Stepwise replacements in a nanobody against a hemagglutinin

The target is a hemagglutinin from a Sphingobacteriaceae bacterium.

Target sequence: MKKVFLPLLLLSGFVAKAQNTSKSYIDKYKDAAISIMHDYGIPASVTLAIAMHESGSGNSKLARQNNNQFGMKGRHSYKTYDSVLESFEDFARIISKRNLSDKFDSFDYKGWAKGIQRGGYASSGKWSSQVLSLIKKFSLNDLDEKPDDSQ

Starting nanobody, numbered sequentially along the chain: EVQLQASGGGLVQAGGSLRLSCAASGRTESIYVVAWFRQAPGKEREFVTAIIWESGRTSYTDSVKGRFTISRDNAKNTVYLEMNSLKPEDTAVYYCATRTGLVVGRRYLASEYDYWGQGTQVTVSS

In silico complex, binder last:
Amino acid sequence: MKKVFLPLLLLSGFVAKAQNTSKSYIDKYKDAAISIMHDYGIPASVTLAIAMHESGSGNSKLARQNNNQFGMKGRHSYKTYDSVLESFEDFARIISKRNLSDKFDSFDYKGWAKGIQRGGYASSGKWSSQVLSLIKKFSLNDLDEKPDDSQ
Amino acid sequence: EVQLQASGGGLVQAGGSLRLSCAASGRTESIYVVAWFRQAPGKEREFVTAIIWESGRTSYTDSVKGRFTISRDNAKNTVYLEMNSLKPEDTAVYYCATRTGLVVGRRYLASEYDYWGQGTQVTVSS
Repeated sequence: MKKVFLPLLLLSGFVAKAQNTSKSYIDKYKDAAISIMHDYGIPASVTLAIAMHESGSGNSKLARQNNNQFGMKGRHSYKTYDSVLESFEDFARIISKRNLSDKFDSFDYKGWAKGIQRGGYASSGKWSSQVLSLIKKFSLNDLDEKPDDSQ
Repeated sequence: EVQLQASGGGLVQAGGSLRLSCAASGRTESIYVVAWFRQAPGKEREFVTAIIWESGRTSYTDSVKGRFTISRDNAKNTVYLEMNSLKPEDTAVYYCATRTGLVVGRRYLASEYDYWGQGTQVTVSS
């Protein structure tokens, strides 16, 4: 009879060595998300929540091996980036082409999440609800401060 | 990979106006941000304004807000700096600069920019 104990040991080893916490992921990338908010008008909360949702807070194979935090695809396969920050930049460039900043200010994270979903990023309202849930859970909207460039 | 050519400087009376141009060539599709810096004699190069290439969003140092306007002509790969209500303290060599990647945090630091145009002198007489 074959035994099934081997897969459990591999999962335990993998989890123990590679895990980010959601808090550690937020702390690591919040400044990049804030820069994108200023540069593209995308709420920092939305950028972070989507990255966390799509990458398992950086723990997915795609995020770890390809630096791809947003599940972005090229013509034939998932994109590979030289750094995580390049994946954040590419996300911002692609989303900005949808002109959502004309419809929603950078503090309207609910409008942005739904607008990104409706623009073809995901097909169901469950996706936007999951993104909004992450924003609430971690109070990410606190990063969407009103502009004060002097600080 | 990106070449920048700044032009349009000159001598102008206080209260006057001037328009600078920064023409980009080479791998312009890789441009993330174009900024203007200025350097007065005996001073360090300081940030003036920037425009994000893709979004068109702008930022300004406080001393030029309401007087200077940065803009981009997509068809010509050219960035303009419209300078109005010029003051003698605006006298400087003006440089345009660009970066091909996201700037995290401090876009006002000259060290964050990879490609620089030659300077163009702006002199505002009283």

All structures and binding outcomes here are computed predictions, not experimental findings.

Candidate 1. The starting nanobody is the first reference, the best design so far. The replacement is leucine 102 to glutamate, in CDR3, where the leucine rests against target Ile36 and Glu89. Computed binding drops sharply, and no reliable pose emerges. Glutamate probably loses nonpolar contact while bringing a like charge near Glu89.

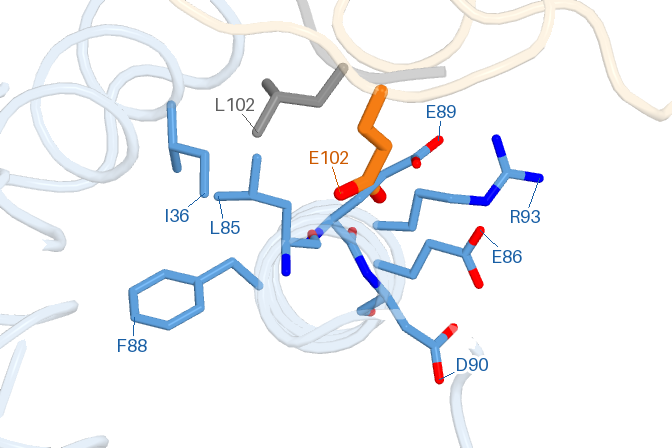
Leucine 102 to glutamate, overlaid on the earlier pose near target Ile36 and Glu89, with the old side chain gray, the new one orange and target residues blue. Only one of the repeated predictions is pictured each time, with dashes for its possible hydrogen bonds; the text follows the consensus of the predictions, so the two can differ.

Candidate 2. Valine 104 to methionine comes with arginine 107 to lysine. The valine touches target Asp31, Ala32 and Leu85, and the arginine forms a salt bridge with Asp39. The pair underperforms in silico. Lys107 keeps the bridge, but Met104 misses Leu85, and the nanobody's Leu102 loses target Ile36. Poorer nonpolar packing may be responsible.

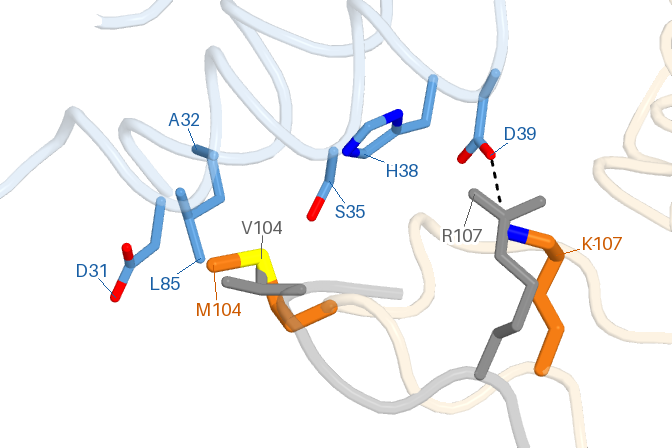
Valine 104 to methionine and arginine 107 to lysine, with target Asp31, Ala32, Asp39 and Leu85.

Candidate 3. Glutamate 54 to alanine alters a CDR2 residue lying against target Tyr40, while arginine 99 to proline alters a CDR3 residue with no stable contact. The modelled interface deteriorates severely, leaving the placement uncertain. Proline could distort the base of the loop, though the two effects cannot be separated.

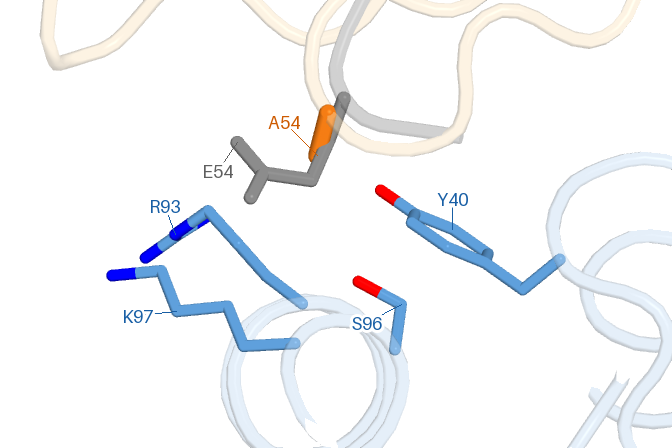
Glutamate 54 to alanine, with target Tyr40, Arg93, Ser96 and Lys97.

Candidate 4. This combines serine 55 to glycine, threonine 100 to isoleucine and leucine 102 to tryptophan. The serine hydrogen-bonds to the backbone of target Asp39 and touches Tyr40, the threonine grazes Glu89, and the leucine meets Ile36 and Glu89. Computed binding falls steeply, with no dependable pose. The missing hydroxyl and the bulky tryptophan are both plausible causes.

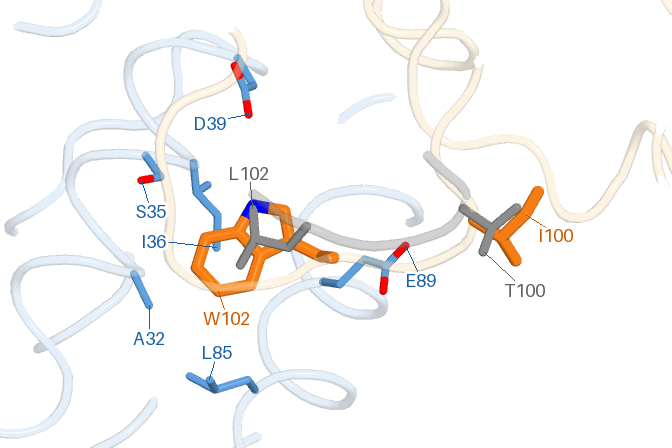
Leucine 102 to tryptophan and threonine 100 to isoleucine, with target Ile36, Leu85 and Glu89.

Candidate 5. The replacements are serine 55 to arginine, glycine 101 to glutamate and glycine 105 to glutamate. Ser55 bonds to the backbone of target Asp39, Gly101 brushes Glu89, and the backbone of Gly105 hydrogen-bonds to Ser35. The candidate underperforms badly in silico and cannot be placed with confidence. Added negative charge may suit this acidic surface poorly.

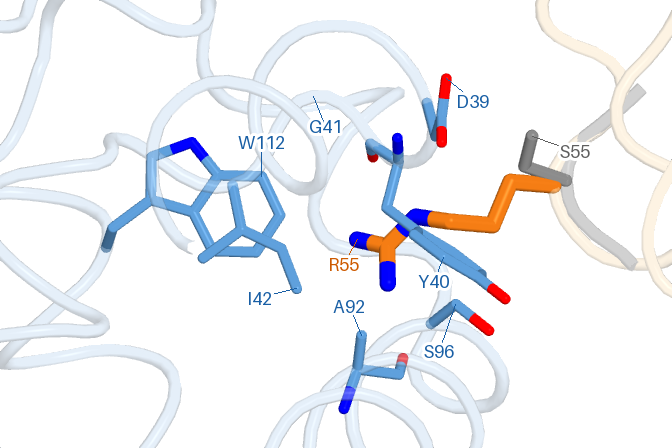
Serine 55 to arginine, overlaid on the earlier pose near target Asp39 and Tyr40.

Candidate 6. Arginine 57 to methionine changes a residue that hydrogen-bonds to the backbone of target His38 and lies along Asp39 and Tyr40. Computed binding goes far down, and the pose becomes uncertain. Methionine is also long, but it has neither a charge nor a side-chain hydrogen-bond donor, which suggests that arginine's polar tip matters.

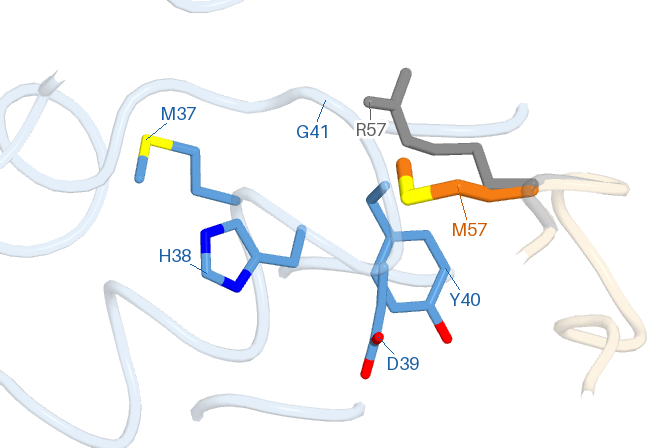
Arginine 57 to methionine, overlaid on the earlier pose near target His38, Asp39 and Tyr40.

Candidate 7. Glycine 101 to valine adds a branched side chain where the nanobody only skims target Glu89. The modelled interface deteriorates greatly. Val101 makes just a faint contact with Glu86, which hardly explains the loss. Branching close to the backbone may strain the loop.

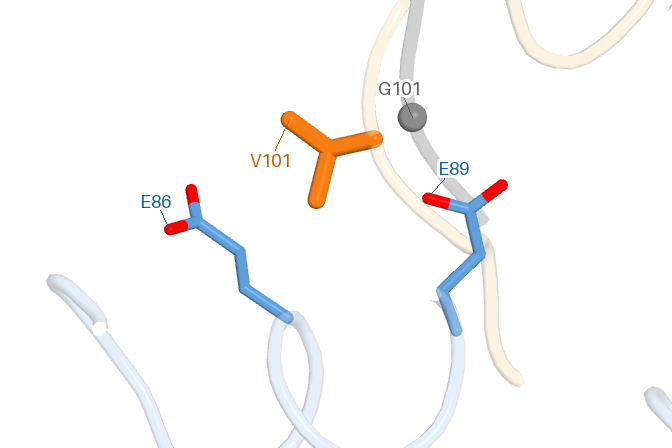
Glycine 101 to valine, with target Glu86 and Glu89.

Candidate 8. Glycine 101 to lysine joins arginine 107 to lysine and glutamate 112 to glutamine. Gly101 grazes target Glu89, Arg107 pairs with Asp39, and Glu112 has no lasting contact. This candidate outperforms the reference in silico and replaces it, carrying all three changes forward. Lys101 forms a salt bridge with target Glu86, Lys107 retains Asp39, and Gln112 stays uninvolved. The new bridge and a more positive overall charge may both help, but no replacement is tested alone.

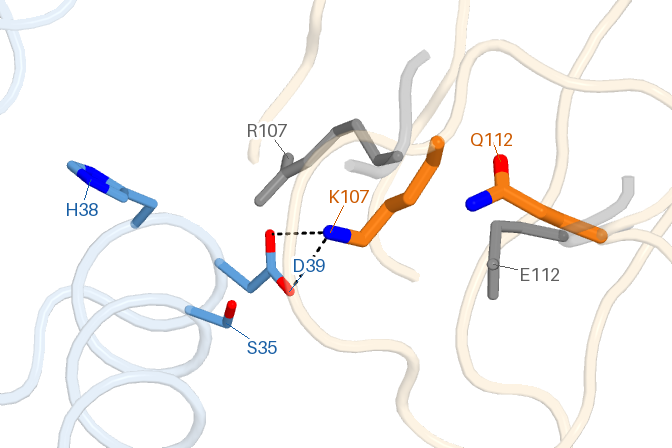
Arginine 107 to lysine and glutamate 112 to glutamine, with target Ser35, His38 and Asp39.

Candidate 9. Arginine 57 to phenylalanine accompanies lysine 101 to tyrosine. The arginine bonds to the backbone of target His38 and touches Asp39, Tyr40 and Gly41, while the lysine pairs with Glu86. Computed binding plunges, and no convincing pose is found. Neutral rings probably cannot stand in for positive groups beside these acidic residues.

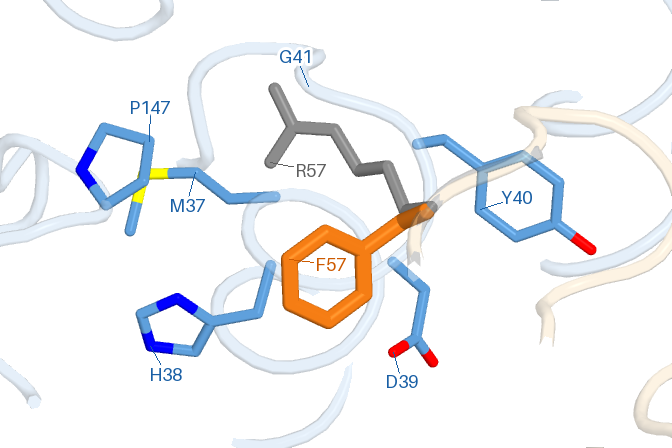
Arginine 57 to phenylalanine, overlaid on the earlier pose near target His38, Asp39, Tyr40 and Gly41.

Candidate 10. Here glutamate 29 to proline, in CDR1, is paired with serine 55 to glutamine. The glutamate brushes target Arg93, and the serine bonds to the Asp39 backbone beside Tyr40. The modelled interface deteriorates markedly, without a trustworthy pose. Glutamine may be too long to reproduce serine's bond, or proline may reshape CDR1.

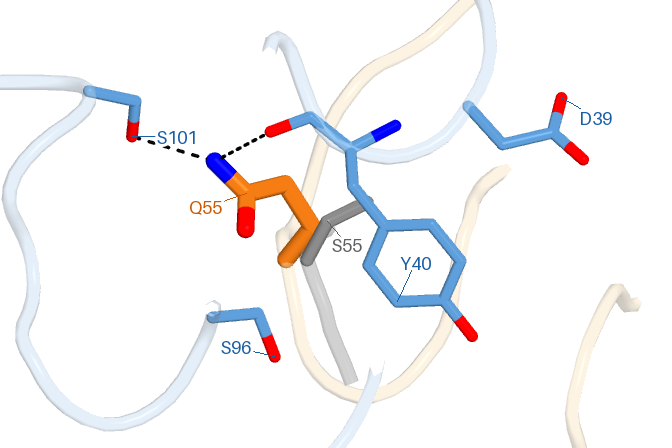
Serine 55 to glutamine, with target Asp39, Tyr40 and Ser96.

Candidate 11. The changes are glutamate 29 to aspartate, valine 104 to glycine and glycine 105 to threonine. In this reference, Glu29 skims target Arg93, Val104 touches Asp31 and Ala32, and Gly105 has no persistent contact. The trio underperforms by a wide margin in silico, and its placement is unresolved. Lost valine packing and an altered loop shape could both contribute.

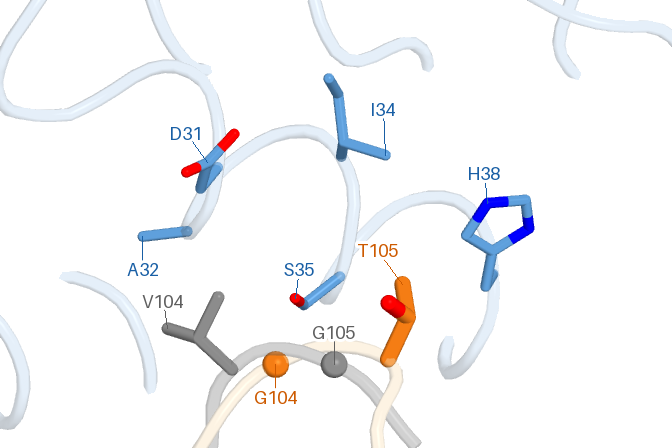
Valine 104 to glycine and glycine 105 to threonine, with target Asp31, Ala32 and Ser35.

Candidate 12. Tyrosine 113 to phenylalanine removes a hydroxyl from a CDR3 residue with no regular target contact. Computed binding goes up, and this becomes the reference. Phe113 also stays off the target, but the nanobody's Arg57 gains packing against target His38. The benefit seems indirect, perhaps arising from how the loop is supported.

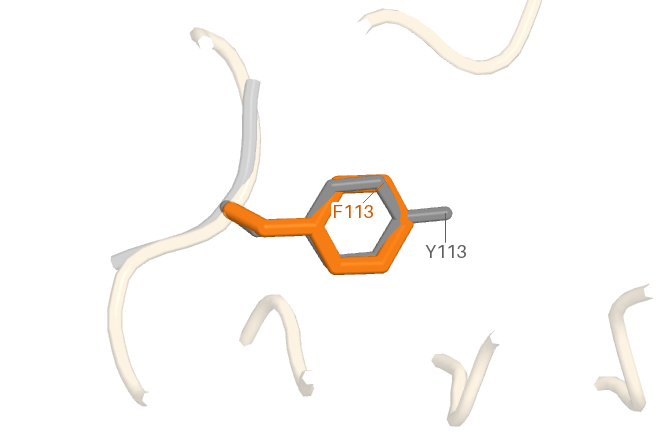
Tyrosine 113 to phenylalanine, with no target residue near enough to draw.

Candidate 13. This tries tyrosine 32 to histidine, glutamate 54 to glycine and leucine 102 to phenylalanine. Tyr32 hydrogen-bonds to target Asp39 and touches Tyr40 and Glu89. Glu54 grazes Tyr40, Arg93, Ser96 and Lys97, while Leu102 meets Ile36 and bonds through its backbone to Glu89. The modelled interface deteriorates. His32 bonds to Glu89 and loses Asp39 and Tyr40, and Gly54 only skims Ser96. Phe102 adds Ala32 and Ser35 but lacks the backbone bond, and Arg57 loses its His38 packing. Broader contact at 102 apparently does not offset these losses.

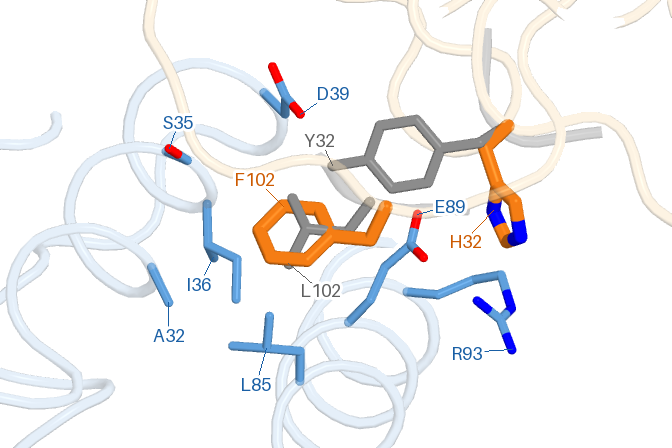
Leucine 102 to phenylalanine and tyrosine 32 to histidine, with target Ile36, Asp39 and Glu89.

Candidate 14. Arginine 106 to leucine is combined with tyrosine 108 to alanine. The arginine rests against target His38, and the tyrosine lightly touches Asp39. Computed binding goes down a long way. Neither new residue holds a contact. The old contacts look modest for such a loss, so these side chains may also brace CDR3.

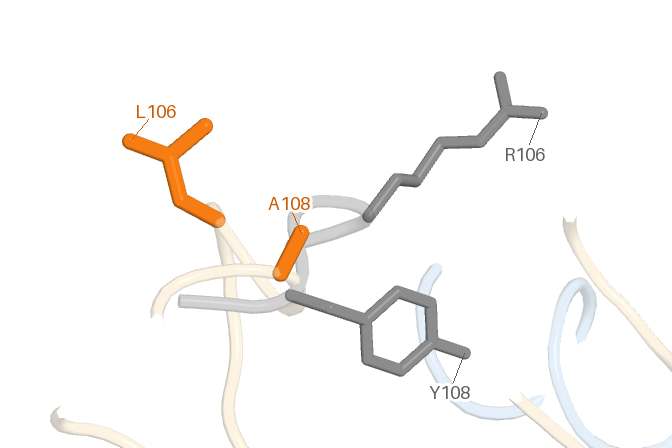
Arginine 106 to leucine and tyrosine 108 to alanine, with the old binder overlaid on the new pose and no target residue within drawing range.

Candidate 15. Tyrosine 32 to histidine returns, with leucine 102 to lysine and arginine 106 to leucine. The old residues' contacts include target Asp39, Ile36 and His38, respectively. The combination heavily underperforms in silico. His32 bonds to Tyr40 and Glu89 instead of Asp39, and Leu106 still touches His38. Lys102 loses Ile36 and sits near the positive target Arg93, so repulsion may compound the lost contacts.

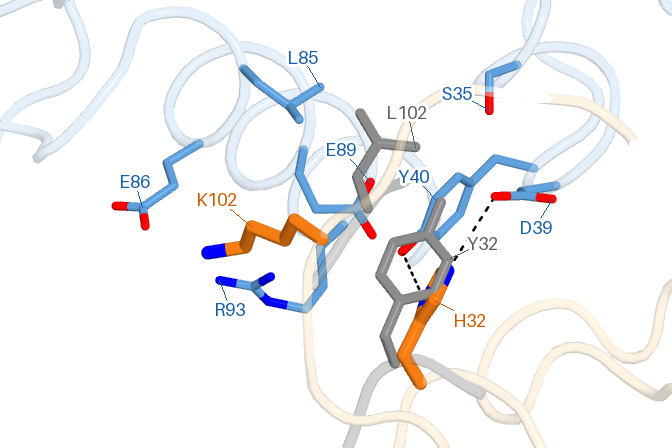
Leucine 102 to lysine and tyrosine 32 to histidine, with target Asp39, Tyr40, Glu89 and Arg93.

Candidate 16. Leucine 102 to valine comes with glycine 105 to glutamine. The leucine touches target Ile36 and Glu89, and the glycine's backbone bonds to Ser35. The modelled interface deteriorates drastically, and no pose is well supported. Valine may fall short of Ile36, and position 105 may have little room for a side chain.

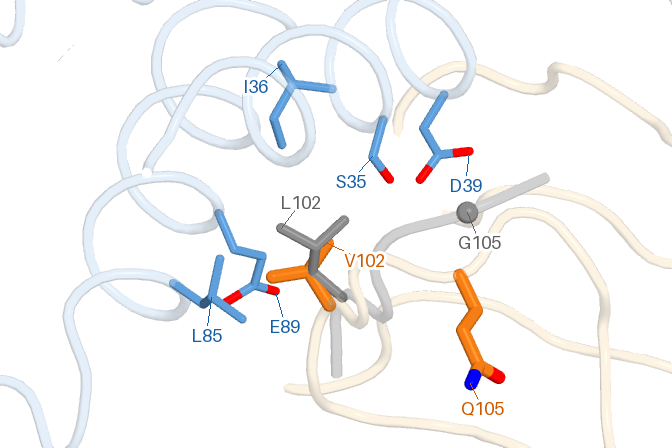
Leucine 102 to valine and glycine 105 to glutamine, with target Ser35, Ile36 and Glu89.

Candidate 17. Valine 34 to methionine is paired with glutamate 54 to aspartate. The valine has no consistent contact, and the glutamate brushes target Tyr40, Arg93, Ser96 and Lys97. The modelled interface improves, and both replacements enter the reference. Asp54 forms a salt bridge with Arg93, although the nanobody's Arg57 gives up its packing against target His38. The shorter acid may position its charge better, but Met34, still off the target, could contribute indirectly.

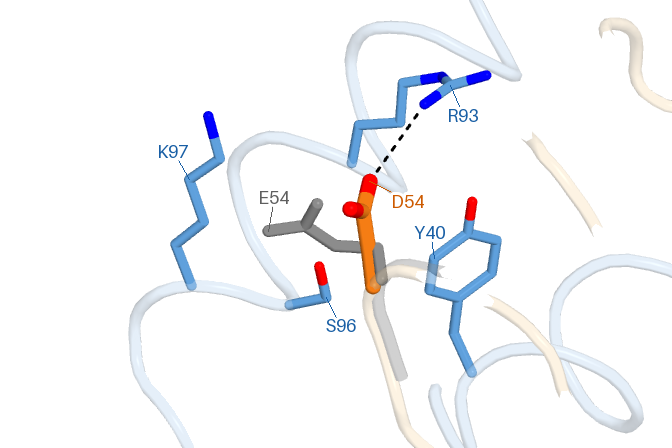
Glutamate 54 to aspartate, with target Tyr40, Arg93, Ser96 and Lys97.

Candidate 18. Leucine 102 to alanine trims a residue touching target Ile36, Leu85 and Glu89, with a backbone hydrogen bond to Glu89. Computed binding falls sharply. Ala102 keeps Leu85 and Glu89 but loses Ile36 and the bond. Leucine's reach probably both supplies nonpolar packing and holds the backbone in place.

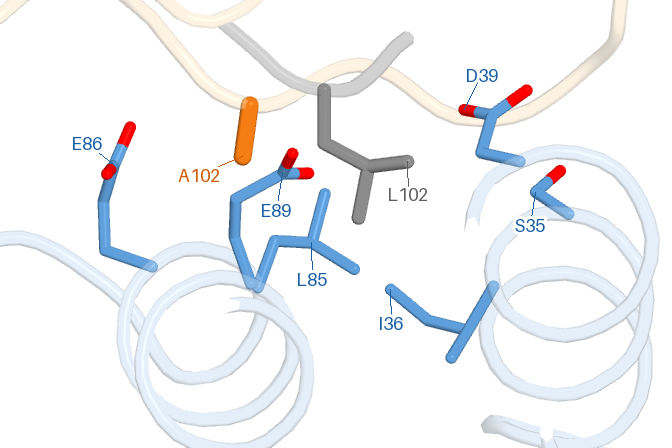
Leucine 102 to alanine, with target Ile36, Leu85 and Glu89.

The best design overall is candidate 17, which carries Met34, Asp54, Lys101, Lys107, Gln112 and Phe113. It far outperforms the starting nanobody in silico, and its interface is predicted with confidence.

Final sequence: EVQLQASGGGLVQAGGSLRLSCAASGRTESIYVMAWFRQAPGKEREFVTAIIWDSGRTSYTDSVKGRFTISRDNAKNTVYLEMNSLKPEDTAVYYCATRTKLVVGRKYLASQFDYWGQGTQVTVSS

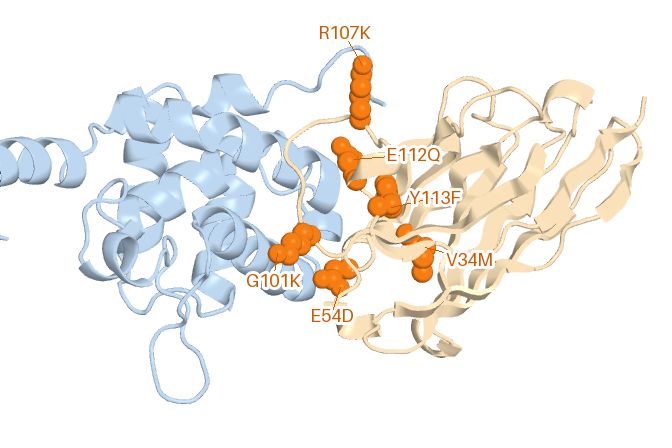
The final complex, with the target pale blue, the nanobody pale orange and side chains that differ from the start as orange spheres.

Against this largely helical, acidic site, the predictions favor a nonpolar center surrounded by well-placed polar groups. Nanobody Leu102 suits target Ile36 and Leu85, and compact Val104 suits Ala32 and Leu85. Around target His38, Asp39 and Tyr40, they favor the hydrogen bonds of nanobody Tyr32, Ser55 and Arg57, with Arg106 against His38 and the backbone of Gly105 bonded to Ser35. Lysine at 101 complements target Glu86, and aspartate at 54 complements target Arg93, though both arrive with other replacements. Phenylalanine at 113 helps without a steady contact.

The clearest things to avoid are shrinking Leu102 or making it acidic, removing the polar tip of Arg57, and placing valine at 101. Other replacements at 102, and those at 32, 55 and 104 to 106, also accompany lower computed binding, but only in combinations, so their individual costs remain uncertain.